Target, a bacterial UPF0033 domain-containing protein: MSDIKTVDARGLSCPEPALRAKRAMRDLGSGRIEVIIDNGTARDNVERVARLGGWSVDARELEGEEVWLLLEKS

Starting nanobody (VHH), numbered sequentially: EVQLVESGGGLVQPGGSLRLSCAASGFTFREFPMSWVRQAPGKGLEWVATIFPSGGITDYVDSVKGRFTISRDNAKKSLYLQMNSLRAEDTAVYYCAKEKLGGTRPSFDYRGQGTLVTVSS

Predicted starting complex, target first:
């Protein structure tokens, strides 16, 4: 059973990472979403749209410039 | 209580392969990033690899890229490390480690007893 929704947005240009994250949040409504991005603009935009939608955000850096984001809403 | 039990270590020749397993209990395994760390004789702990909750996102220390593969089975609450093309410098006790959430860098709150991997001709 895999309950977490994954959004892989590496290699995508603005605004696509934030749009995909927003769609995932809309489709799921609440729960847990992991988002993987590879640039600071995508990170900022995903975090902003998530928080405006009432989702909390935790970040964890990977090697290189990649960042894993955990979005959660109960 | 959180328990992590590693297995699969042994003696292997350079160029050989081993598969390590870790059985997890006492926490909601599928919710946490999980890591392998290792300790060579006389050295501190070295992070080896991390796998994120979905199983599709992984990260590796440079020295093992292309040789080691981390995987997980959330239904079985199990973590794995496939080690190929082993070298003498891979000799270490390998530990399964649970990451703490809420930090930007890997931070571990639990590890098992470890399983010894010896790479020697």
């Amino acid at each position: 059973m895999s309950d977490i929704k994954t959004v892989d947005a590496r290699g995508l240009s603005c605004p696509e990472p934030a749009l995909r994250a927003k769609r995932a949040m809309r489709d799921l409504g609440s729960g847990r979403i992991e988002v993987i991005i590879d640039n600071g603009t995508a990170r900022d935009n995903v975090e902003r749209v998530a928080r405006l939608g009432g989702w909390s955000v935790d970040a964890r850096e990977l090697e290189g410039e990649e960042v894993w984001l955990l979005l959660e809403k109960s | 209580e959180v328990q992590l039990v590693e297995s699969g270590g042994g003696l292997v020749q350079p160029g050989g392969s081993l598969r390590l397993s870790c059985a997890a209990s006492g926490f909601t395994f599928r919710e946490f990033p999980m890591s392998w760390v290792r300790q060579a004789p006389g050295k501190g702990l070295e992070w080896v690899a991390t796998i994120f909750p979905s199983g599709g996102i992984t990260d590796y220390v440079d020295s093992v890229k292309g040789r080691f593969t981390i995987s997980r089975d959330n239904a079985k609450k199990s973590l794995y490390l496939q080690m190929n093309s082993l070298r003498a410098e891979d000799t270490a006790v390998y530990y399964c480690a649970k990451e703490k959430l809420g930090g930007t860098r890997p931070s571990f709150d639990y590890r098992g007893q470890g399983t010894l991997v010896t790479v020697s001709s």

All structures and effects on binding are computed, not measured, and reflect a prediction model's assessment of the interface.

## Mutant 1

D to V at binder position 59, in CDR2, is predicted to be deleterious. D59 forms a salt bridge with target R60, lies against target L62 and E63, and hydrogen-bonds to the E63 backbone. The mutant cannot be placed confidently, plausibly because valine supplies neither polar interaction.

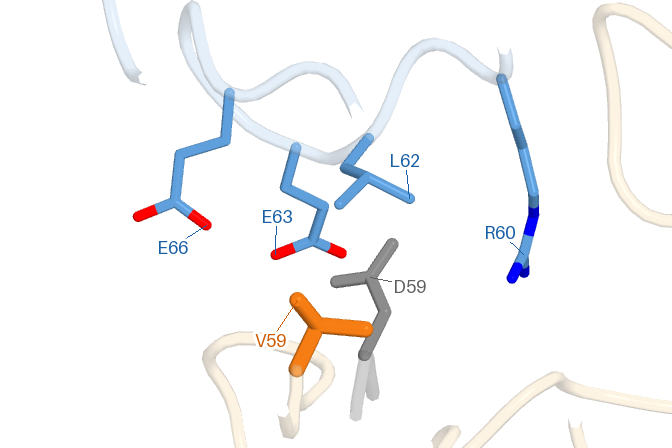
D to V at position 59, with the old side chain gray, the new one orange, and target R60, L62, E63 and E66 blue. These views use one predicted model apiece and draw its polar contacts as dashes; the text goes by what most predictions agree on, which may be fewer bonds.

## Mutant 2

In CDR2, T to W at position 50 with T to V at position 58 comes out far behind in the prediction. T50 packs against and hydrogen-bonds to target R60, while T58 only grazes target L62. No reliable complex emerges. Tryptophan may crowd R60, although neither mutation is tested alone.

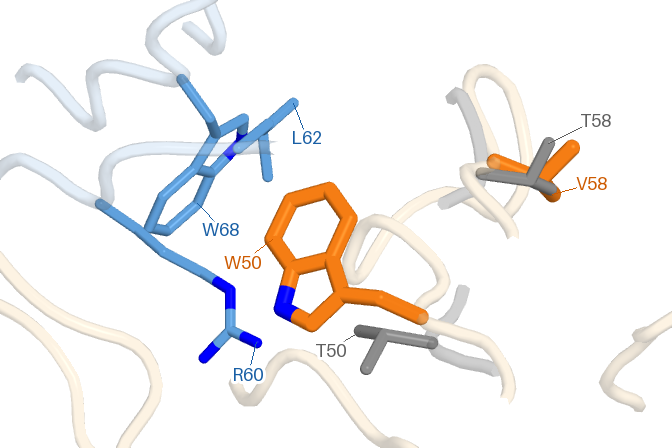
T to W at position 50 and T to V at position 58, with target R60, L62 and W68.

## Mutant 3

The calculation disfavors S to G at position 54 (CDR2) with P to Q at position 106 (CDR3). S54 hydrogen-bonds to target E34, and P106 rests on target R60. The mutant's placement is uncertain, and losing either the hydroxyl or the ring could be responsible.

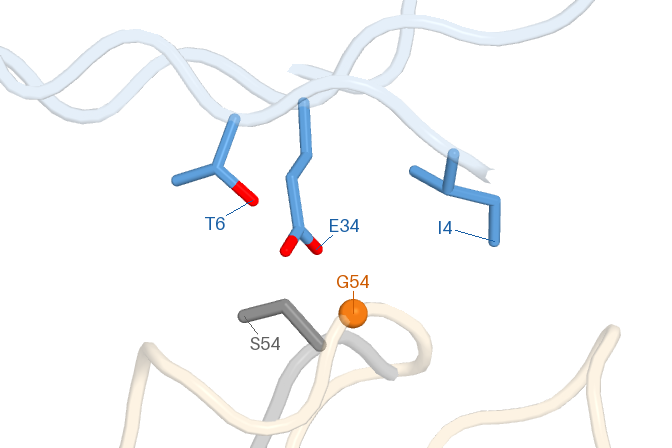
S to G at position 54, with target I4, T6 and E34.

## Mutant 4

P to K at position 53 with T to M at position 58, both in CDR2, gives a much poorer predicted binder. P53 sits against target I4 and W68, whereas T58 is peripheral. No dependable pose is found, perhaps because a charged lysine suits that nonpolar patch badly.

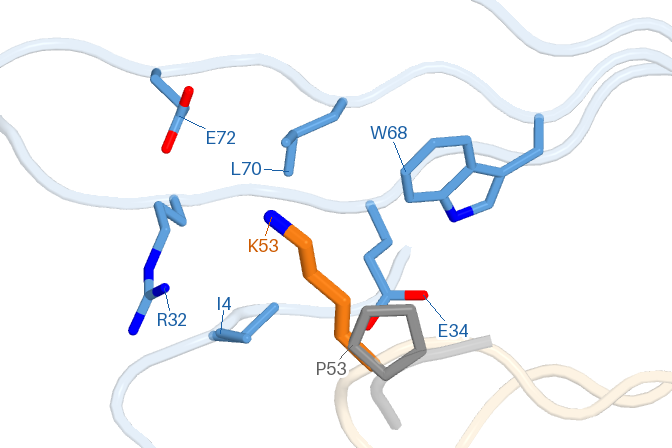
P to K at position 53, with target residues including I4, E34 and W68.

## Mutant 5

G to S at position 103, in CDR3, is strongly favored by the calculation. Either residue only brushes target A59 and R60, so direct contacts do not explain the gain. Binder L101 now packs against target W68, suggesting that the less flexible serine helps position the loop. This mutant replaces the starting design as the reference.

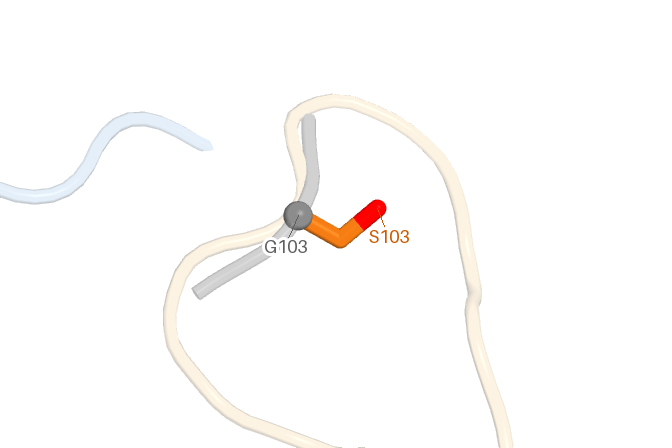
G to S at position 103, with no target residue near enough to be drawn.

## Mutant 6

S to Q at position 54 with G to L at position 56, both in CDR2, is predicted to be deleterious. Q54 trades serine's hydrogen bond to target E34 for one to the target I4 backbone, and packs against both residues. L56 reaches target T6, where glycine had no steady contact, and binder E31 gains a salt bridge with target R32. These additions apparently do not offset the cost.

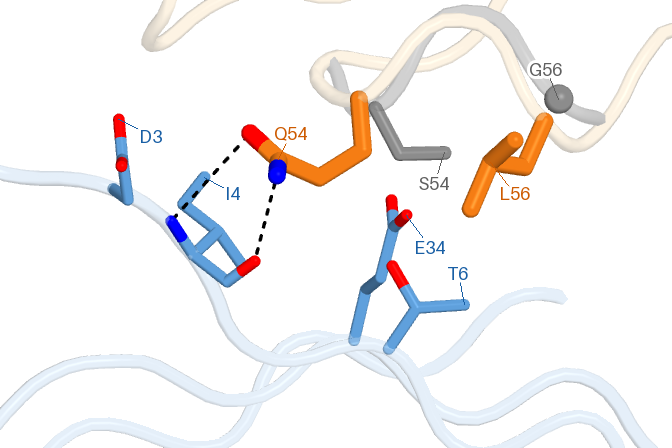
S to Q at position 54 and G to L at position 56, with target D3, I4, T6 and E34.

## Mutant 7

Alone, S to Q at position 54 comes out behind in the prediction. Glutamine again bonds to the target I4 backbone instead of E34. Binder R30 and E31 gain salt bridges with target D3 and R32, respectively, but E31 loses its backbone hydrogen bond to R32, and binder I57 leaves E34. Poorer engagement of E34 may explain the result.

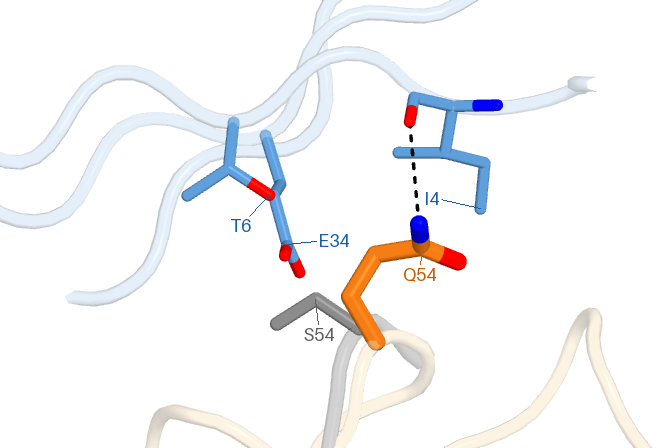
S to Q at position 54, with target I4, T6 and E34.

## Mutant 8

R to S at position 30 (CDR1) with P to G at position 106 (CDR3) is strongly disfavored by the calculation. R30 hydrogen-bonds to the target S2 backbone, and P106 lies against target R60. The mutant has no well-defined pose. Glycine may remove that packing and loosen CDR3, but losing R30 could also contribute.

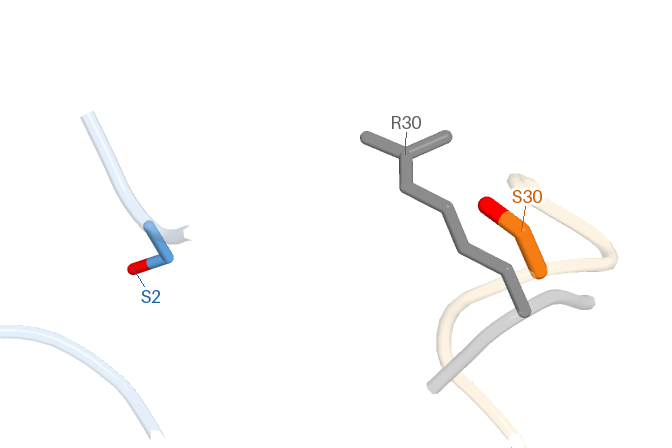
R to S at position 30, with target S2.

## Mutant 9

A much poorer predicted binder results from D to N at position 59, in CDR2. In the current reference, D59 contacts target L62 and E63 and hydrogen-bonds to the E63 backbone. Asparagine removes a like charge beside E63, yet yields no reliable complex. Together with the valine result, this suggests that the carboxylate itself matters.

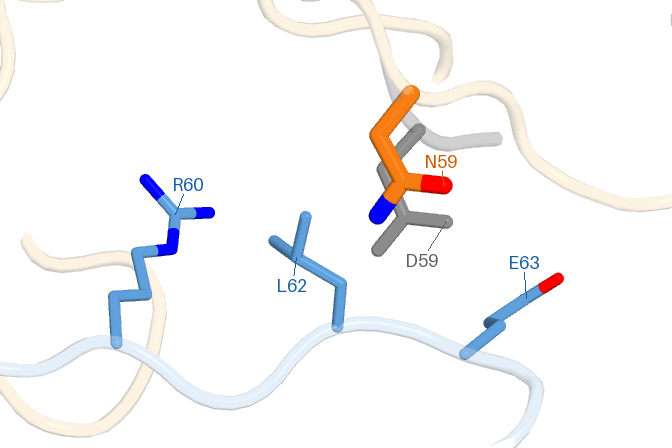
D to N at position 59, with target R60, L62 and E63.

## Mutant 10

In CDR2, P to L at position 53 with S to Q at position 54 is predicted to be beneficial. L53 keeps proline's packing on target I4 and W68 and adds target E34. Q54 contacts I4 and hydrogen-bonds to its backbone and to target T6. Binder I57 gains contact with W68, while binder E31 exchanges its backbone hydrogen bond to target R32 for a salt bridge.

Both new residues also hydrogen-bond to E34 through their backbones. Proline lacks a backbone NH, so replacing it plausibly lets the main chain hold E34, removing the cost of glutamine seen earlier. Both mutations are carried forward.

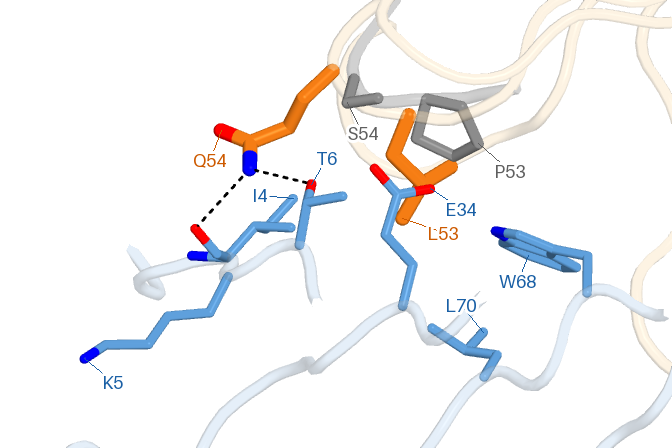
P to L at position 53 and S to Q at position 54, with target residues including I4, T6, E34 and W68.

## Mutant 11

E to V at position 31 (CDR1) with G to L at position 56 (CDR2) comes out ahead in the prediction. V31 still packs against target R32, without the salt bridge. G56 scarcely reached target R10, whereas L56 rests on target T6. Binder L53 loses its packing on target E34. Added nonpolar contact may outweigh these losses, though neither mutation can be credited alone. This mutant becomes the reference.

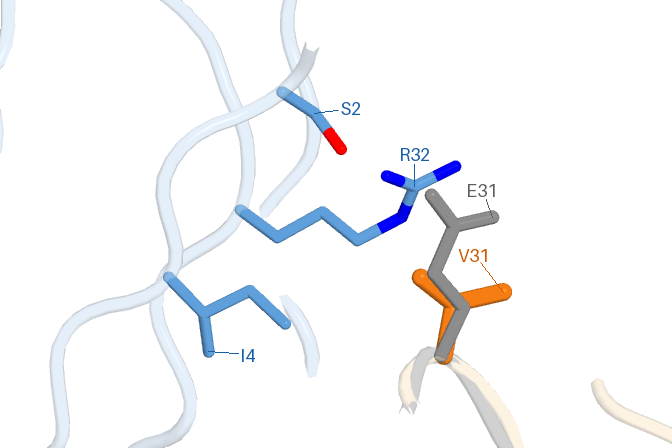
E to V at position 31, with target S2, I4 and R32.

## Mutant 12

F to I at position 52 (CDR2) with S to D at position 103 (CDR3) is predicted to be highly deleterious. F52 packs against target R60, L62 and W68, while S103 makes only glancing contact. The mutant cannot be positioned reliably. Isoleucine may underfill the ring's site, or aspartate may disturb CDR3.

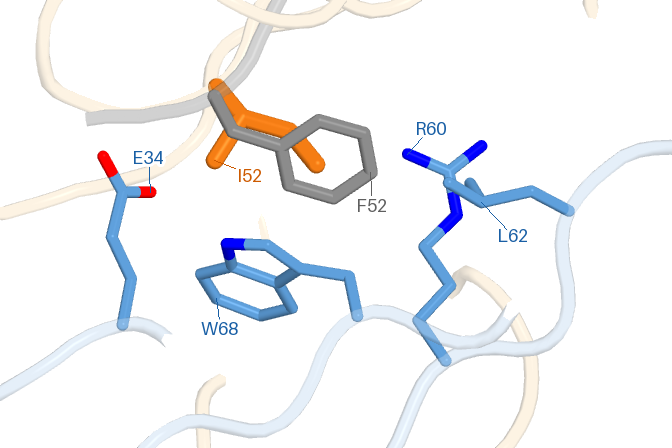
F to I at position 52, with target E34, R60, L62 and W68.

## Mutant 13

F to Q at position 52 (CDR2) with T to G at position 104 (CDR3) falls far behind in the prediction. The pose is again uncertain. Glutamine lacks the aromatic face that meets target R60, L62 and W68, and glycine may loosen the backbone pairing between binder position 104 and target E61.

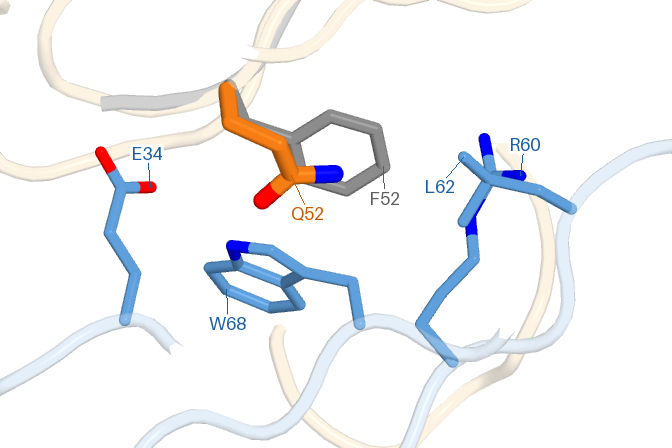
F to Q at position 52, laid onto the earlier design's pose, with target E34, R60, L62 and W68.

## Mutant 14

In CDR1, R to D at position 30 with V to Y at position 31 is predicted to be neutral. Position 30 stays at the margin, near target I4. Y31 retains packing on target R32, adds I4, and hydrogen-bonds to target D3 and R32, while binder L53 regains packing on target E34. The extra contacts bring no evident advantage, and the reference is unchanged.

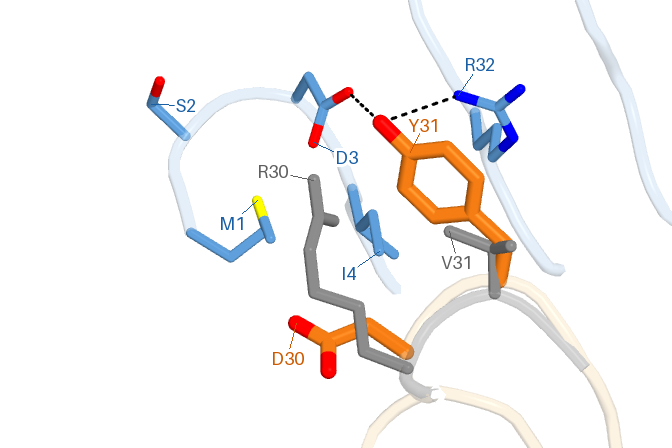
R to D at position 30 and V to Y at position 31, with target residues including D3, I4 and R32.

## Mutant 15

T to D at position 28 (CDR1) with Q to S at position 54 (CDR2) gives a poorer predicted binder. Neither residue at position 28 steadily contacts the target. S54 hydrogen-bonds to target T6 and E34 but loses glutamine's packing and hydrogen bond with target I4. The longer side chain therefore seems useful beside L53, although an effect of D28 is not excluded.

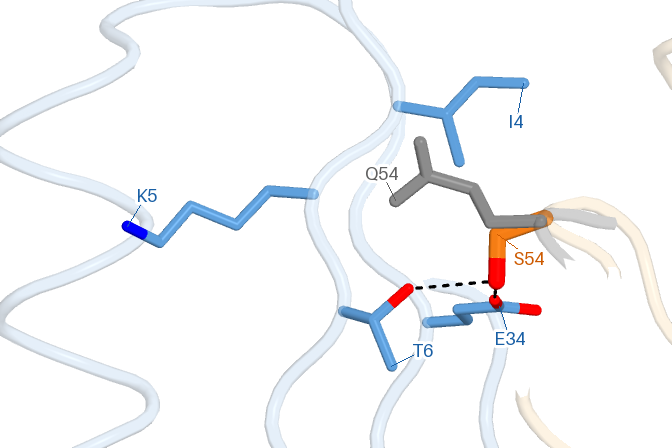
Q to S at position 54, with target I4, K5, T6 and E34.

## Mutant 16

In CDR3, L to V at position 101 with P to I at position 106 is disfavored by the calculation. V101 keeps contact with target W68 and L70 and adds target D58. I106, however, does not replace proline against target R60, which also loses its contacts with binder T50 and its salt bridge with binder D59. Disruption around R60 is the likelier cause.

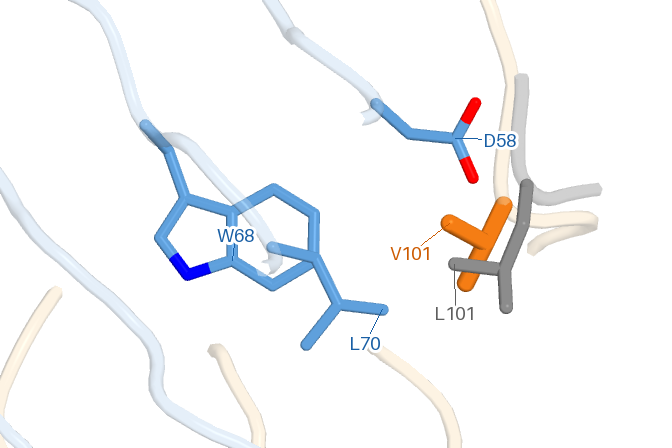
L to V at position 101, with target D58, W68 and L70.

## Mutant 17

Q to L at position 54 with I to T at position 57, both in CDR2, comes out far behind in the prediction. L54 packs against target I4 and K5 and keeps its backbone bond to target E34, but loses the hydrogen bonds to target I4 and T6. I57 spans target T6, E34, I36 and W68, whereas T57 reaches only I36. Both losses may contribute, despite renewed packing of binder L53 on E34.

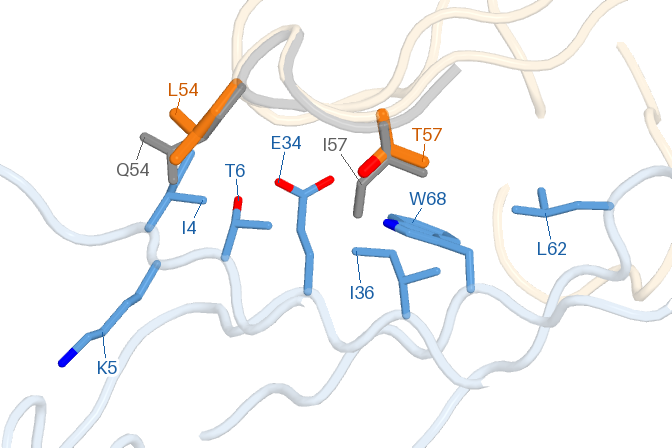
Q to L at position 54 and I to T at position 57, with target residues including I4, T6, E34, I36 and W68.

## Final design and target preferences

The best predicted binder is mutant 11, which ranks far ahead of the start and carries V31, L53, Q54, L56 and S103: EVQLVESGGGLVQPGGSLRLSCAASGFTFRVFPMSWVRQAPGKGLEWVATIFLQGLITDYVDSVKGRFTISRDNAKKSLYLQMNSLRAEDTAVYYCAKEKLGSTRPSFDYRGQGTLVTVSS

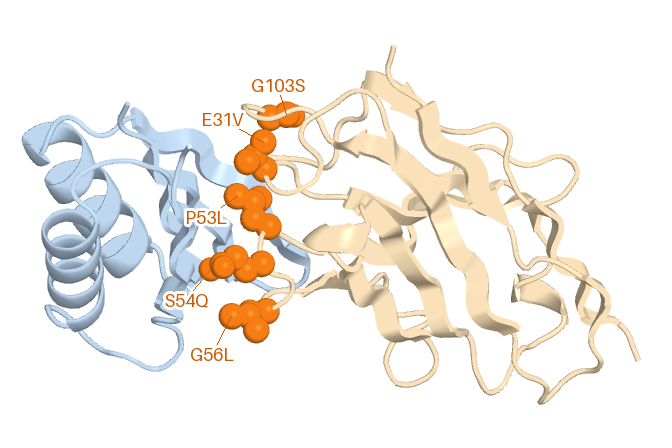
The final complex, with the target pale blue, the binder pale orange and side chains that differ from the start as orange spheres.

The predictions favor a binder that covers the target's strands with CDR2 and CDR3. Around target R60, they favor a small hydroxyl-bearing residue at binder position 50, an aromatic ring at 52, aspartate at 59 and proline at 106. Binder E99, never varied, adds a salt bridge there, and T104 pairs with the target E61 backbone. The surface around target W68 suits nonpolar side chains at binder positions 53, 57 and 101, and serine is preferred to glycine at 103. Glutamine at 54 is favored alongside leucine at 53, but not proline. Position 31 appears to tolerate varied side chains, and 56 accommodates leucine.

The predictions disfavor neutral replacements for binder D59. On the less direct evidence of paired mutations, they also disfavor bulk at 50, loss of the ring at 52, lysine at 53, leucine at 54 with threonine at 57, and replacement of P106.